# Substitutions in a minibinder against Elongator complex protein 4

The target is Elongator complex protein 4 from Mesangiospermae.

Target sequence: MAATKPRTSSFSRNFSSAHSSKTPGFKHGPNGTTFISSGIPDLDKILCGGFPLGSLVLVMEDAEAPHHMLLLRNFMSQGLVHDQPLLYASPSRDPRGFLGTLPSPGASKDDKSRDNSTEQEKGLRIAWQYKKYFGDDQESANAIDSKYEFCNDFDLRRPFDRHFFSGKHVECVSILDSSSLSTLRDRCATFLSQVPRNDGNISSGGRIAIQSLCAPQCDHSNMEWEMLSFLRSLKSMVRSSNAVAVVTFPPSLLLPSFSKRWQHMADTLLSVRAIPDEDKELAKLLTGYQDMVGLLNVHKVAQLNTQVPKILEATTFSIKLQKRRYLVLECLNQAPVDASSGSSYGSTGSCSGSSKTASLEF

Starting minibinder sequence: DDDDDRDAVERIFRRFFGSDDADEAFLRHRDDDGNRYEFDFYFNDDDDRRYRFYFYKRNGRFYLFDYIRIDDDD

Computed backbone of the complex, before any changes:
């Protein structure tokens, strides 16, 4: 009996450099951190790479703007393009039906820059049809490009074909009834044990998407401690796995002190909101205001494997649906201008770190 | 009553789409407990856009928990 694999794990950087350039869906960052994409190019930039493997992402919902669903759809779609296992949980009787709404990758970035020509759209559509028929065997350029991109631009009006899912590892869980948390916990544990733990080669990264934990459809009274216990368990299981979990929840349905305990669990904490009525006039003054549908706030960015605290400088972003298809996040340029007649506030809210000098400008 | 509910869900719809306004909202379904609502929203434009929004009413408030587009792309 010969030893087969003596030392690949001790120098996984060396083996993974050649192999990971061929393994789509992972990006290496500082301090040994490996990212998967959020499915939103702007969000990956804002988060300085994406979602770290082993992290828990919480998204606070707004009752009047379900923009968390945009985040969930793009997160799930990106995982499927990269052949990453997916567990999706929701308060629906039929969570699998939701998969039919997941957006597929859109046209190339060059097509987006040339987007206002109807003649160009017609030409691209014809070429797309022919490429589909002749390119499937011979490394279809669209499919190959989508796989190799760390983050795609997903077209919210063009879902995947139904047959796309037949070869994918997708598990769906309903969390509608009162016994669902223990079921969800067991399913998450089983799912994460089935995602290959790689000790030297990253072969897959698991994605867990939980829609609307503590949803208004469910009677969650008297389950505050069970939900907190679930989140603690999930965080622990994800931390020891090659996985990311995204959990959304409606904070307005929780007691404020309980909501703060949930928020503390997050490695990355986001919120989405509708545009307040008072801010609609401000939105009209911003470029592209007719595409703006809401706001995204970044409250916390994951700091796994780092000793340096991150400083959140700009934390509020517009949510836009460019051409009613593509999710775009843009930094809002201004803090309140009337507080002191000061107007220069627009530092970047990204985790670039190079703009940290603005934190003490008196 | 039902007109107040329509006004509330239309406000939520407008916030979801930002500056876009639906021309009509139709209640398609309310469950027996009166807590689940399905509204169809129409744009009177060349695309005949139609969305089905799913609301849950709790403590006098509407929660938009999902939606689908139900008309075909042209």
């Amino acid at each position: 009996m010969a030893a087969t694999k003596p030392r690949t794990s001790s120098f996984s950087r060396n083996f993974s450099s050649a192999h990971s350039s061929k393994t789509p869906g992972f990006k290496h960052g500082p301090n040994g951190t490996t990212f998967i994409s959020s499915g939103i190019p702007d969000l990956d930039k804002i988060l300085c790479g994406g979602f770290p493997l082993g992290s828990l992402v919480l998204v606070m919902e707004d009752a009047e703007a379900p923009h968390h669903m945009l985040l969930l759809r793009n997160f799930m779609s990106q995982g499927l393009v990269h052949d990453q296992p997916l567990l999706y949980a929701s308060p629906s009787r039929d969570p699998r039906g939701f998969l039919g709404t997941l957006p597929s990758p859109g046209a190339s970035k060059d097509d987006k820059s040339r987007d206002n020509s109807t003649e160009q759209e017609k030409g691209l559509r014809i070429a797309w049809q022919y490429k589909k028929y002749f390119g499937d065997d011979q490394e279809s350029a669209n499919a190959i490009d989508s796989k190799y991109e760390f983050c795609n631009d997903f077209d919210l009006r063009r879902p995947f074909d139904r047959h796309f899912f037949s070869g994918k590892h997708v598990e769906c869980v309903s969390i509608l009834d009162s016994s669902s948390l223990s079921t969800l916990r067991d399913r998450c544990a089983t799912f994460l044990s089935q995602v290959p733990r790689n000790d030297g080669n990253i072969s897959s990264g698991g994605r867990i998407a939980i829609q609307s934990l503590c949803a208004p459809q469910c009677d969650h009274s008297n389950m505050e401690w069970e939900m907190l216990s679930f989140l603690r368990s999930l965080k622990s299981m994800v931390r020891s796995s090659n996985a990311v979990a995204v959990v959304t929840f409606p904070p307005s349905l929780l007691l404020p002190s309980f909501s703060k305990r949930w928020q503390h669990m997050a490695d990355t904490l986001l919120s989405v909101r509708a545009i307040p009525d008072e801010d609609k006039e401000l939105a009209k003054l911003l470029t592209g205001y007719q595409d703006m549908v809401g706001l995204l706030n970044v409250h916390k960015v994951a700091q796994l494997n780092t000793q340096v605290p991150k400083i959140l400088e700009a934390t509020t972003f517009s949510i836009k649906l460019q051409k009613r298809r593509y999710l775009v996040l843009e930094c809002l340029n201004q803090a309140p201008v009337d507080a002191s007649s000061g107007s220069s506030y627009g530092s970047t809210g990204s985790c670039s770190g190079s703009s940290k000098t603005a934190s003490l400008e008196f | 009553d039902d007109d107040d509910d329509r006004d509330a869900v239309e406000r939520i719809f407008r916030r979801f789409f930002g500056s876009d306004d639906a021309d009509e909202a139709f209640l398609r379904h309310r469950d027996d407990d009166g807590n689940r609502y399905e509204f169809d929203f129409y744009f009177n434009d060349d695309d005949d856009r139609r969305y089905r929004f799913y609301f849950y009413k709790r403590n006098g408030r509407f929660y938009l928990f999902d939606y689908i587009r139900i008309d075909d792309d042209d």

Every structure and every judgement of binding here is computed rather than measured.

## The first helix and its adjoining loop

The first candidate carries R11P, which leaves predicted binding essentially unaltered. Neither arginine nor proline at this position in the binder's first helix makes a lasting contact with the target, which may explain why even a residue that often disrupts helices is tolerated. A new salt bridge between binder Asp47 and target Arg324 brings no evident benefit, and the starting design remains the current lead.

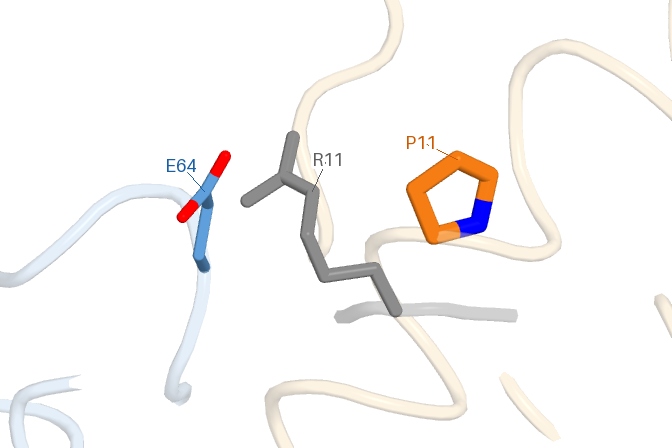
R11P is shown with target Glu64, with the old side chain in gray, the new one in orange and the target residue in blue. In every panel, a dashed line is a polar contact in that particular model; the discussion ignores those that don't recur across predictions.

The candidate combining R11T and G18N is predicted to perform on par with the current lead. Binder Thr11 only grazes target Asp277. In the loop, where Gly18 brushed target Lys280, Asn18 hydrogen-bonds to the backbone of target Gln290 and rests against Val293. The binder shifts, however, and its Tyr63 loses contact with target Ala63. Gains and losses may cancel, and neither substitution is kept.

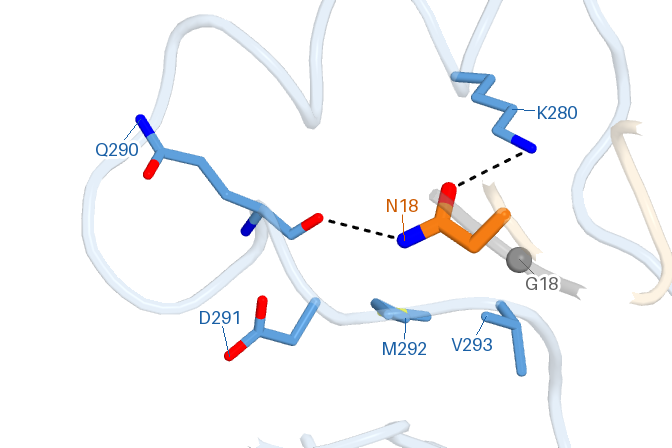
G18N is shown with target Lys280 and Gln290 through Val293, the old binder overlaid on the new pose.

## The fourth strand and the end of the helix

Were the binder to take on Y63A, the expected result would be weaker binding. Its Tyr63, on the fourth strand, lies against target Ala63, Pro216 and Leu253, a largely nonpolar surface suited to an aromatic ring. With alanine, the binder cannot be placed reliably, suggesting that the ring helps anchor the complex. The tyrosine stays.

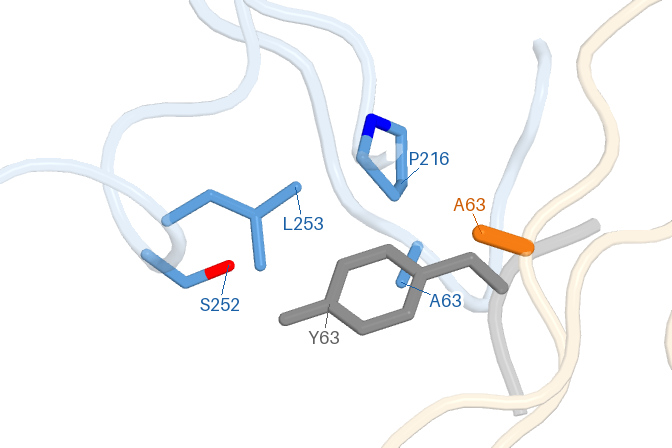
Y63A is shown with target Ala63, Pro216, Ser252 and Leu253.

What D7Q and R69Y together produce is tighter predicted binding. Binder position 7, in the helix, has no stable target contact in either form. On the fourth strand, Arg69 held its positive charge close to target Arg157, whereas Tyr69 keeps the contact without the repulsion. That relief is a plausible explanation, although the substitutions are not tested separately. Both enter the current lead.

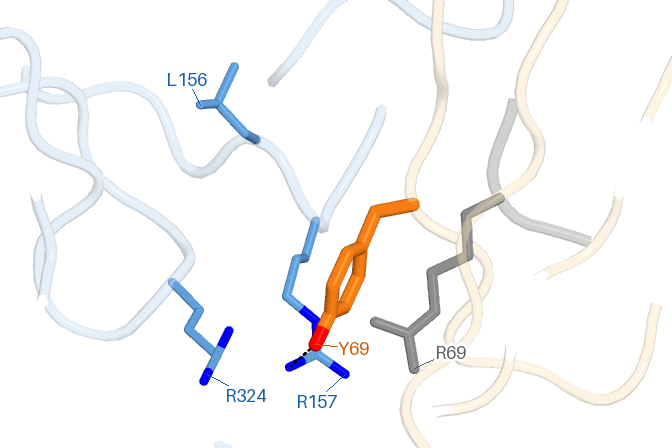
R69Y is shown with target Leu156, Arg157 and Arg324.

Against the target, the F16T candidate is predicted to perform better than the current lead. In the binder's helix, Phe16 leaned on target Pro66 and His67. Thr16 retains the contact with Pro66 and adds a hydrogen bond to the backbone of target Glu64. A smaller side chain may fit this surface more easily, and the hydroxyl may also help in this pose. The substitution is carried forward.

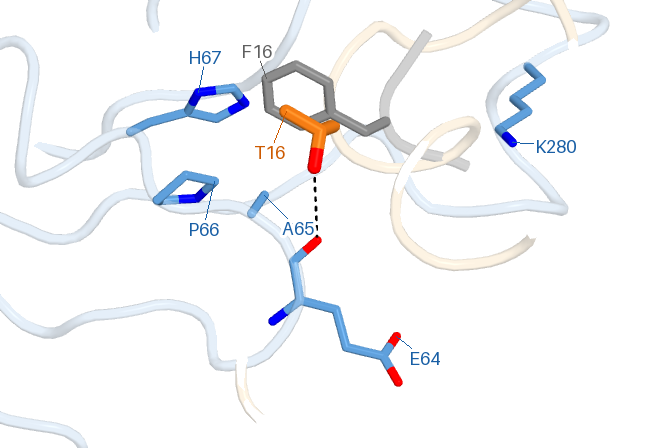
F16T is shown with target Glu64, Ala65, Pro66, His67 and Lys280.

## The face of the third and fourth strands

Adopting R14Q, Y56W and Y69E would bring a loss of predicted binding strength. Binder position 14 only skims target Lys280, before and after. On the third strand, Trp56 extends the tyrosine's contacts with target Pro216 and Gln217 to Pro91, Ser212 and Ala215. Binder Glu69 forms salt bridges with target Arg157 and Arg324, but gives up Tyr69's packing against target Leu156 and its hydrogen bond to the Arg324 backbone. These mostly attractive contacts do not explain the decline, and no single substitution can be blamed. All are set aside.

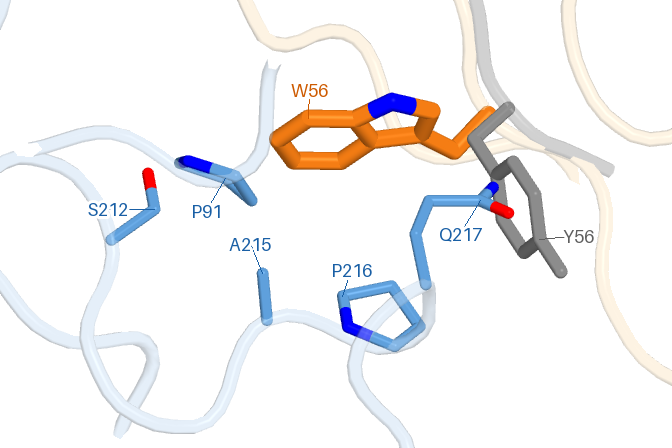
Y56W is shown with target Pro91, Ser212, Ala215, Pro216 and Gln217.

The combination of F17L, Y56S and D66V produces far weaker predicted binding. In the current lead, Phe17 of the helix lightly touches target Met292 and Val293, Tyr56 covers target Pro216 and Gln217, and Asp66 of the fourth strand meets target Met69 and forms a salt bridge with Arg73. The candidate has no dependable modelled placement, so its contacts are unknown. Removing aromatic bulk and a charge pair at once may cost too much, and the current lead stands.

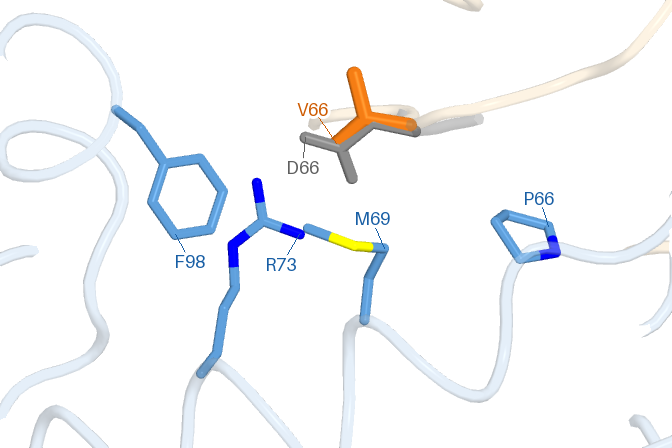
D66V is shown with target Pro66, Met69, Arg73 and Phe98, the candidate overlaid on the earlier design's pose.

The Y67M candidate is computed to outperform the current lead. On the binder's fourth strand, Tyr67 sat against target Pro66, whereas Met67 reaches target Arg73, Phe98 and Thr101 in a shifted pose. Binder Ile12 now meets target Pro66, and binder Asp21 pairs with target Arg157, although the backbone hydrogen bond between binder Leu64 and target Ala63 is lost. The flexible, nonpolar methionine may let the whole binder settle more favorably, and it is retained.

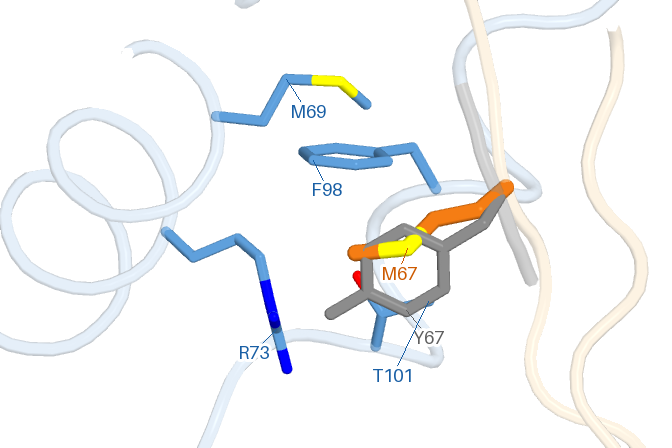
Y67M is shown with target Met69, Arg73, Phe98 and Thr101, the old binder overlaid on the new pose.

Were the binder to acquire R61L and I68R, both on the fourth strand, predicted binding would hardly change. Leu61 makes less contact with target Ala63 than Arg61 did. Arg68 preserves the isoleucine's contact with target Gly97 and adds a hydrogen bond to the backbone of target Asp94. A small loss may offset a small gain, or both may be neutral. The pair is not adopted.

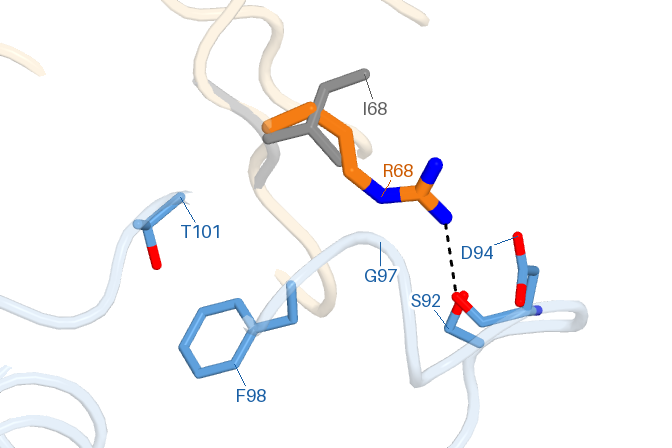
I68R is shown with target Ser92, Asp94, Gly97, Phe98 and Thr101.

## The helix, the loops and the wider sheet

What T16V produces is about the same predicted binding. In the current lead's pose, binder Thr16 no longer hydrogen-bonds to target Glu64 and only brushes Pro66, Leu70 and Leu321. The similarly shaped valine sits against target Pro66. Since threonine improves on phenylalanine and valine matches threonine, compactness may matter more here than the hydroxyl. Thr16 remains.

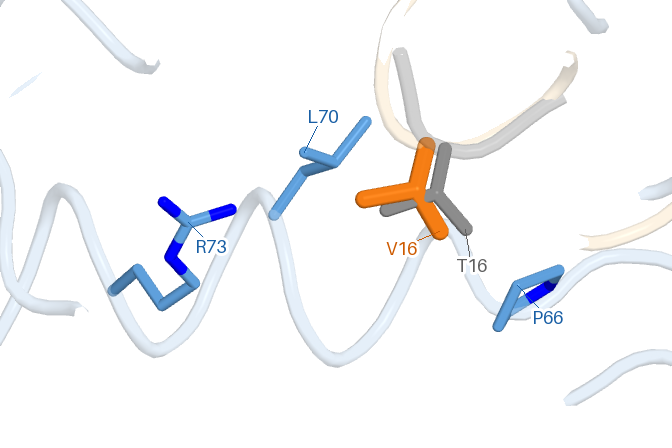
T16V is shown with target Pro66, Leu70 and Arg73.

The D21Q candidate is expected to perform level with the current lead. Binder Asp21, in a loop, forms salt bridges with target Arg157 and Arg324. Neutral Gln21 hydrogen-bonds to the former and still lies against the latter, suggesting that a polar contact can stand in for the charge. The aspartate is kept.

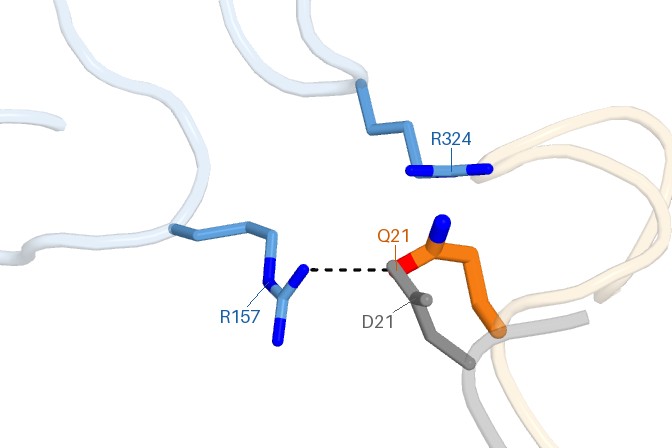
D21Q is shown with target Arg157 and Arg324.

Were the binder to take on R36F, Y51W and I68R, the result would be an improvement in predicted binding. On the second strand, Arg36 scarcely reached target Leu176 and Gln217, whereas Phe36 packs against Gln217. On the third, Trp51 keeps the tyrosine's contact with target Thr101 and spreads its larger ring system onto Arg157 and Pro159. Binder Arg68 again meets target Gly97 and bonds to the Asp94 backbone.

Elsewhere, binder Ser19 gains a hydrogen bond to target Arg324, and binder Asp45 a salt bridge with target Arg157. Because I68R brought no gain alongside R61L, the added aromatic packing is a reasonable explanation, but no substitution is isolated. All three join the current lead.

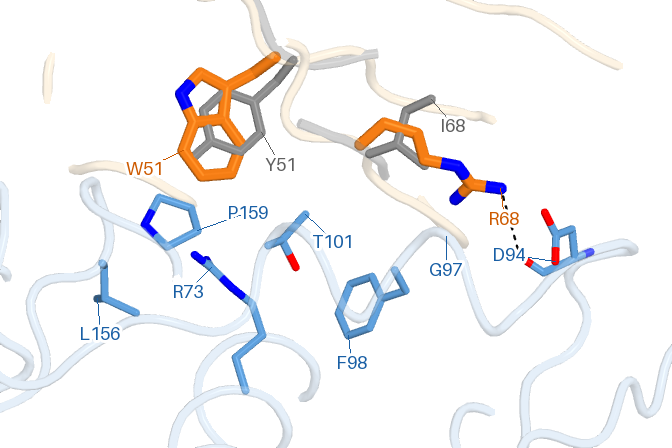
Y51W and I68R are shown with target Arg73, Asp94, Gly97, Phe98, Thr101, Leu156 and Pro159.

F43E produces no appreciable change in modelled binding. Binder Phe43, in a loop, rests on target Arg157, which Glu43 hardly reaches despite its complementary charge. Binder Ser19 and Asp21 lose their polar links to target Arg324, and binder Asp45 its bridge to Arg157, while binder Thr16 gains contact with target Pro66. These loop interactions may therefore contribute little. Phe43 stays.

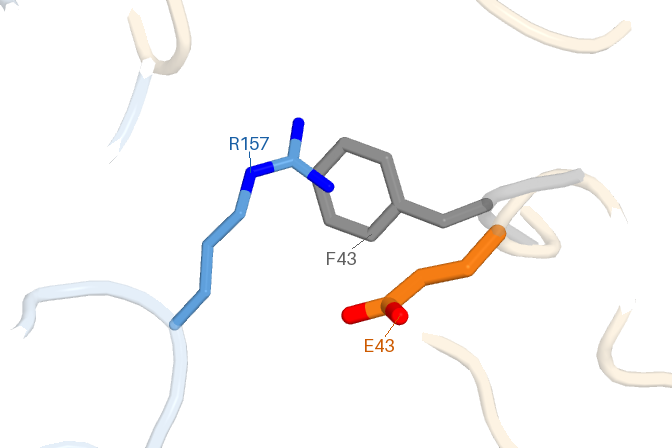
F43E is shown with target Arg157.

Against the target, the D40N candidate is predicted to match the current lead. Neither side chain at this second-strand position engages the target steadily. Elsewhere, binder Arg68 gains a salt bridge with target Asp94, while binder Trp51 loses contact with target Arg157 and Pro159. Such indirect changes may balance, and the substitution is not kept.

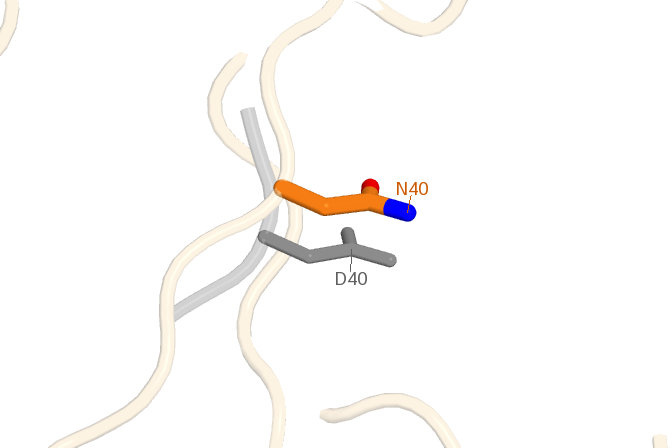
D40N is shown with no target residue near enough to be drawn.

## The interface as a whole

The best design overall carries D7Q, F16T, R36F, Y51W, Y67M, I68R and R69Y. It is predicted to bind far better than the starting design, and its interface is modelled with confidence.

Final sequence: DDDDDRQAVERIFRRTFGSDDADEAFLRHRDDDGNFYEFDFYFNDDDDRRWRFYFYKRNGRFYLFDMRYIDDDD

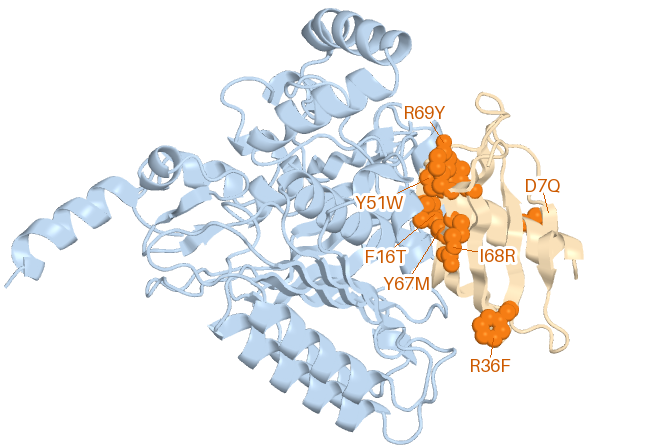
The final complex is shown with the target in pale blue, the binder in pale orange and the side chains that differ from the start as orange spheres.

The predictions favor an interface carried largely by the binder's fourth strand. They support an aromatic ring at position 63 against target Ala63 and Pro216, and a flexible, nonpolar methionine at 67 against target Met69, Arg73 and Phe98. In the binder's helix, they prefer a compact threonine or valine at 16. Each of these preferences rests on single substitutions.

With less certainty, because the substitutions come in groups, the predictions favor binder Phe36 and Tyr56 around target Gln217, binder Trp51 and Tyr69 around target Thr101 and Pro159, and binder Arg68 beside target Asp94. They also support retaining binder Asp66, which hydrogen-bonds to target Ser92 in the final complex.

The predictions argue against truncating binder Tyr63 or restoring phenylalanine at 16, and more tentatively against shrinking Tyr56 or placing either charge at 69. Additional polar contacts in the loops show no clear predicted benefit, so well-fitted packing along the strands appears to be the better priority.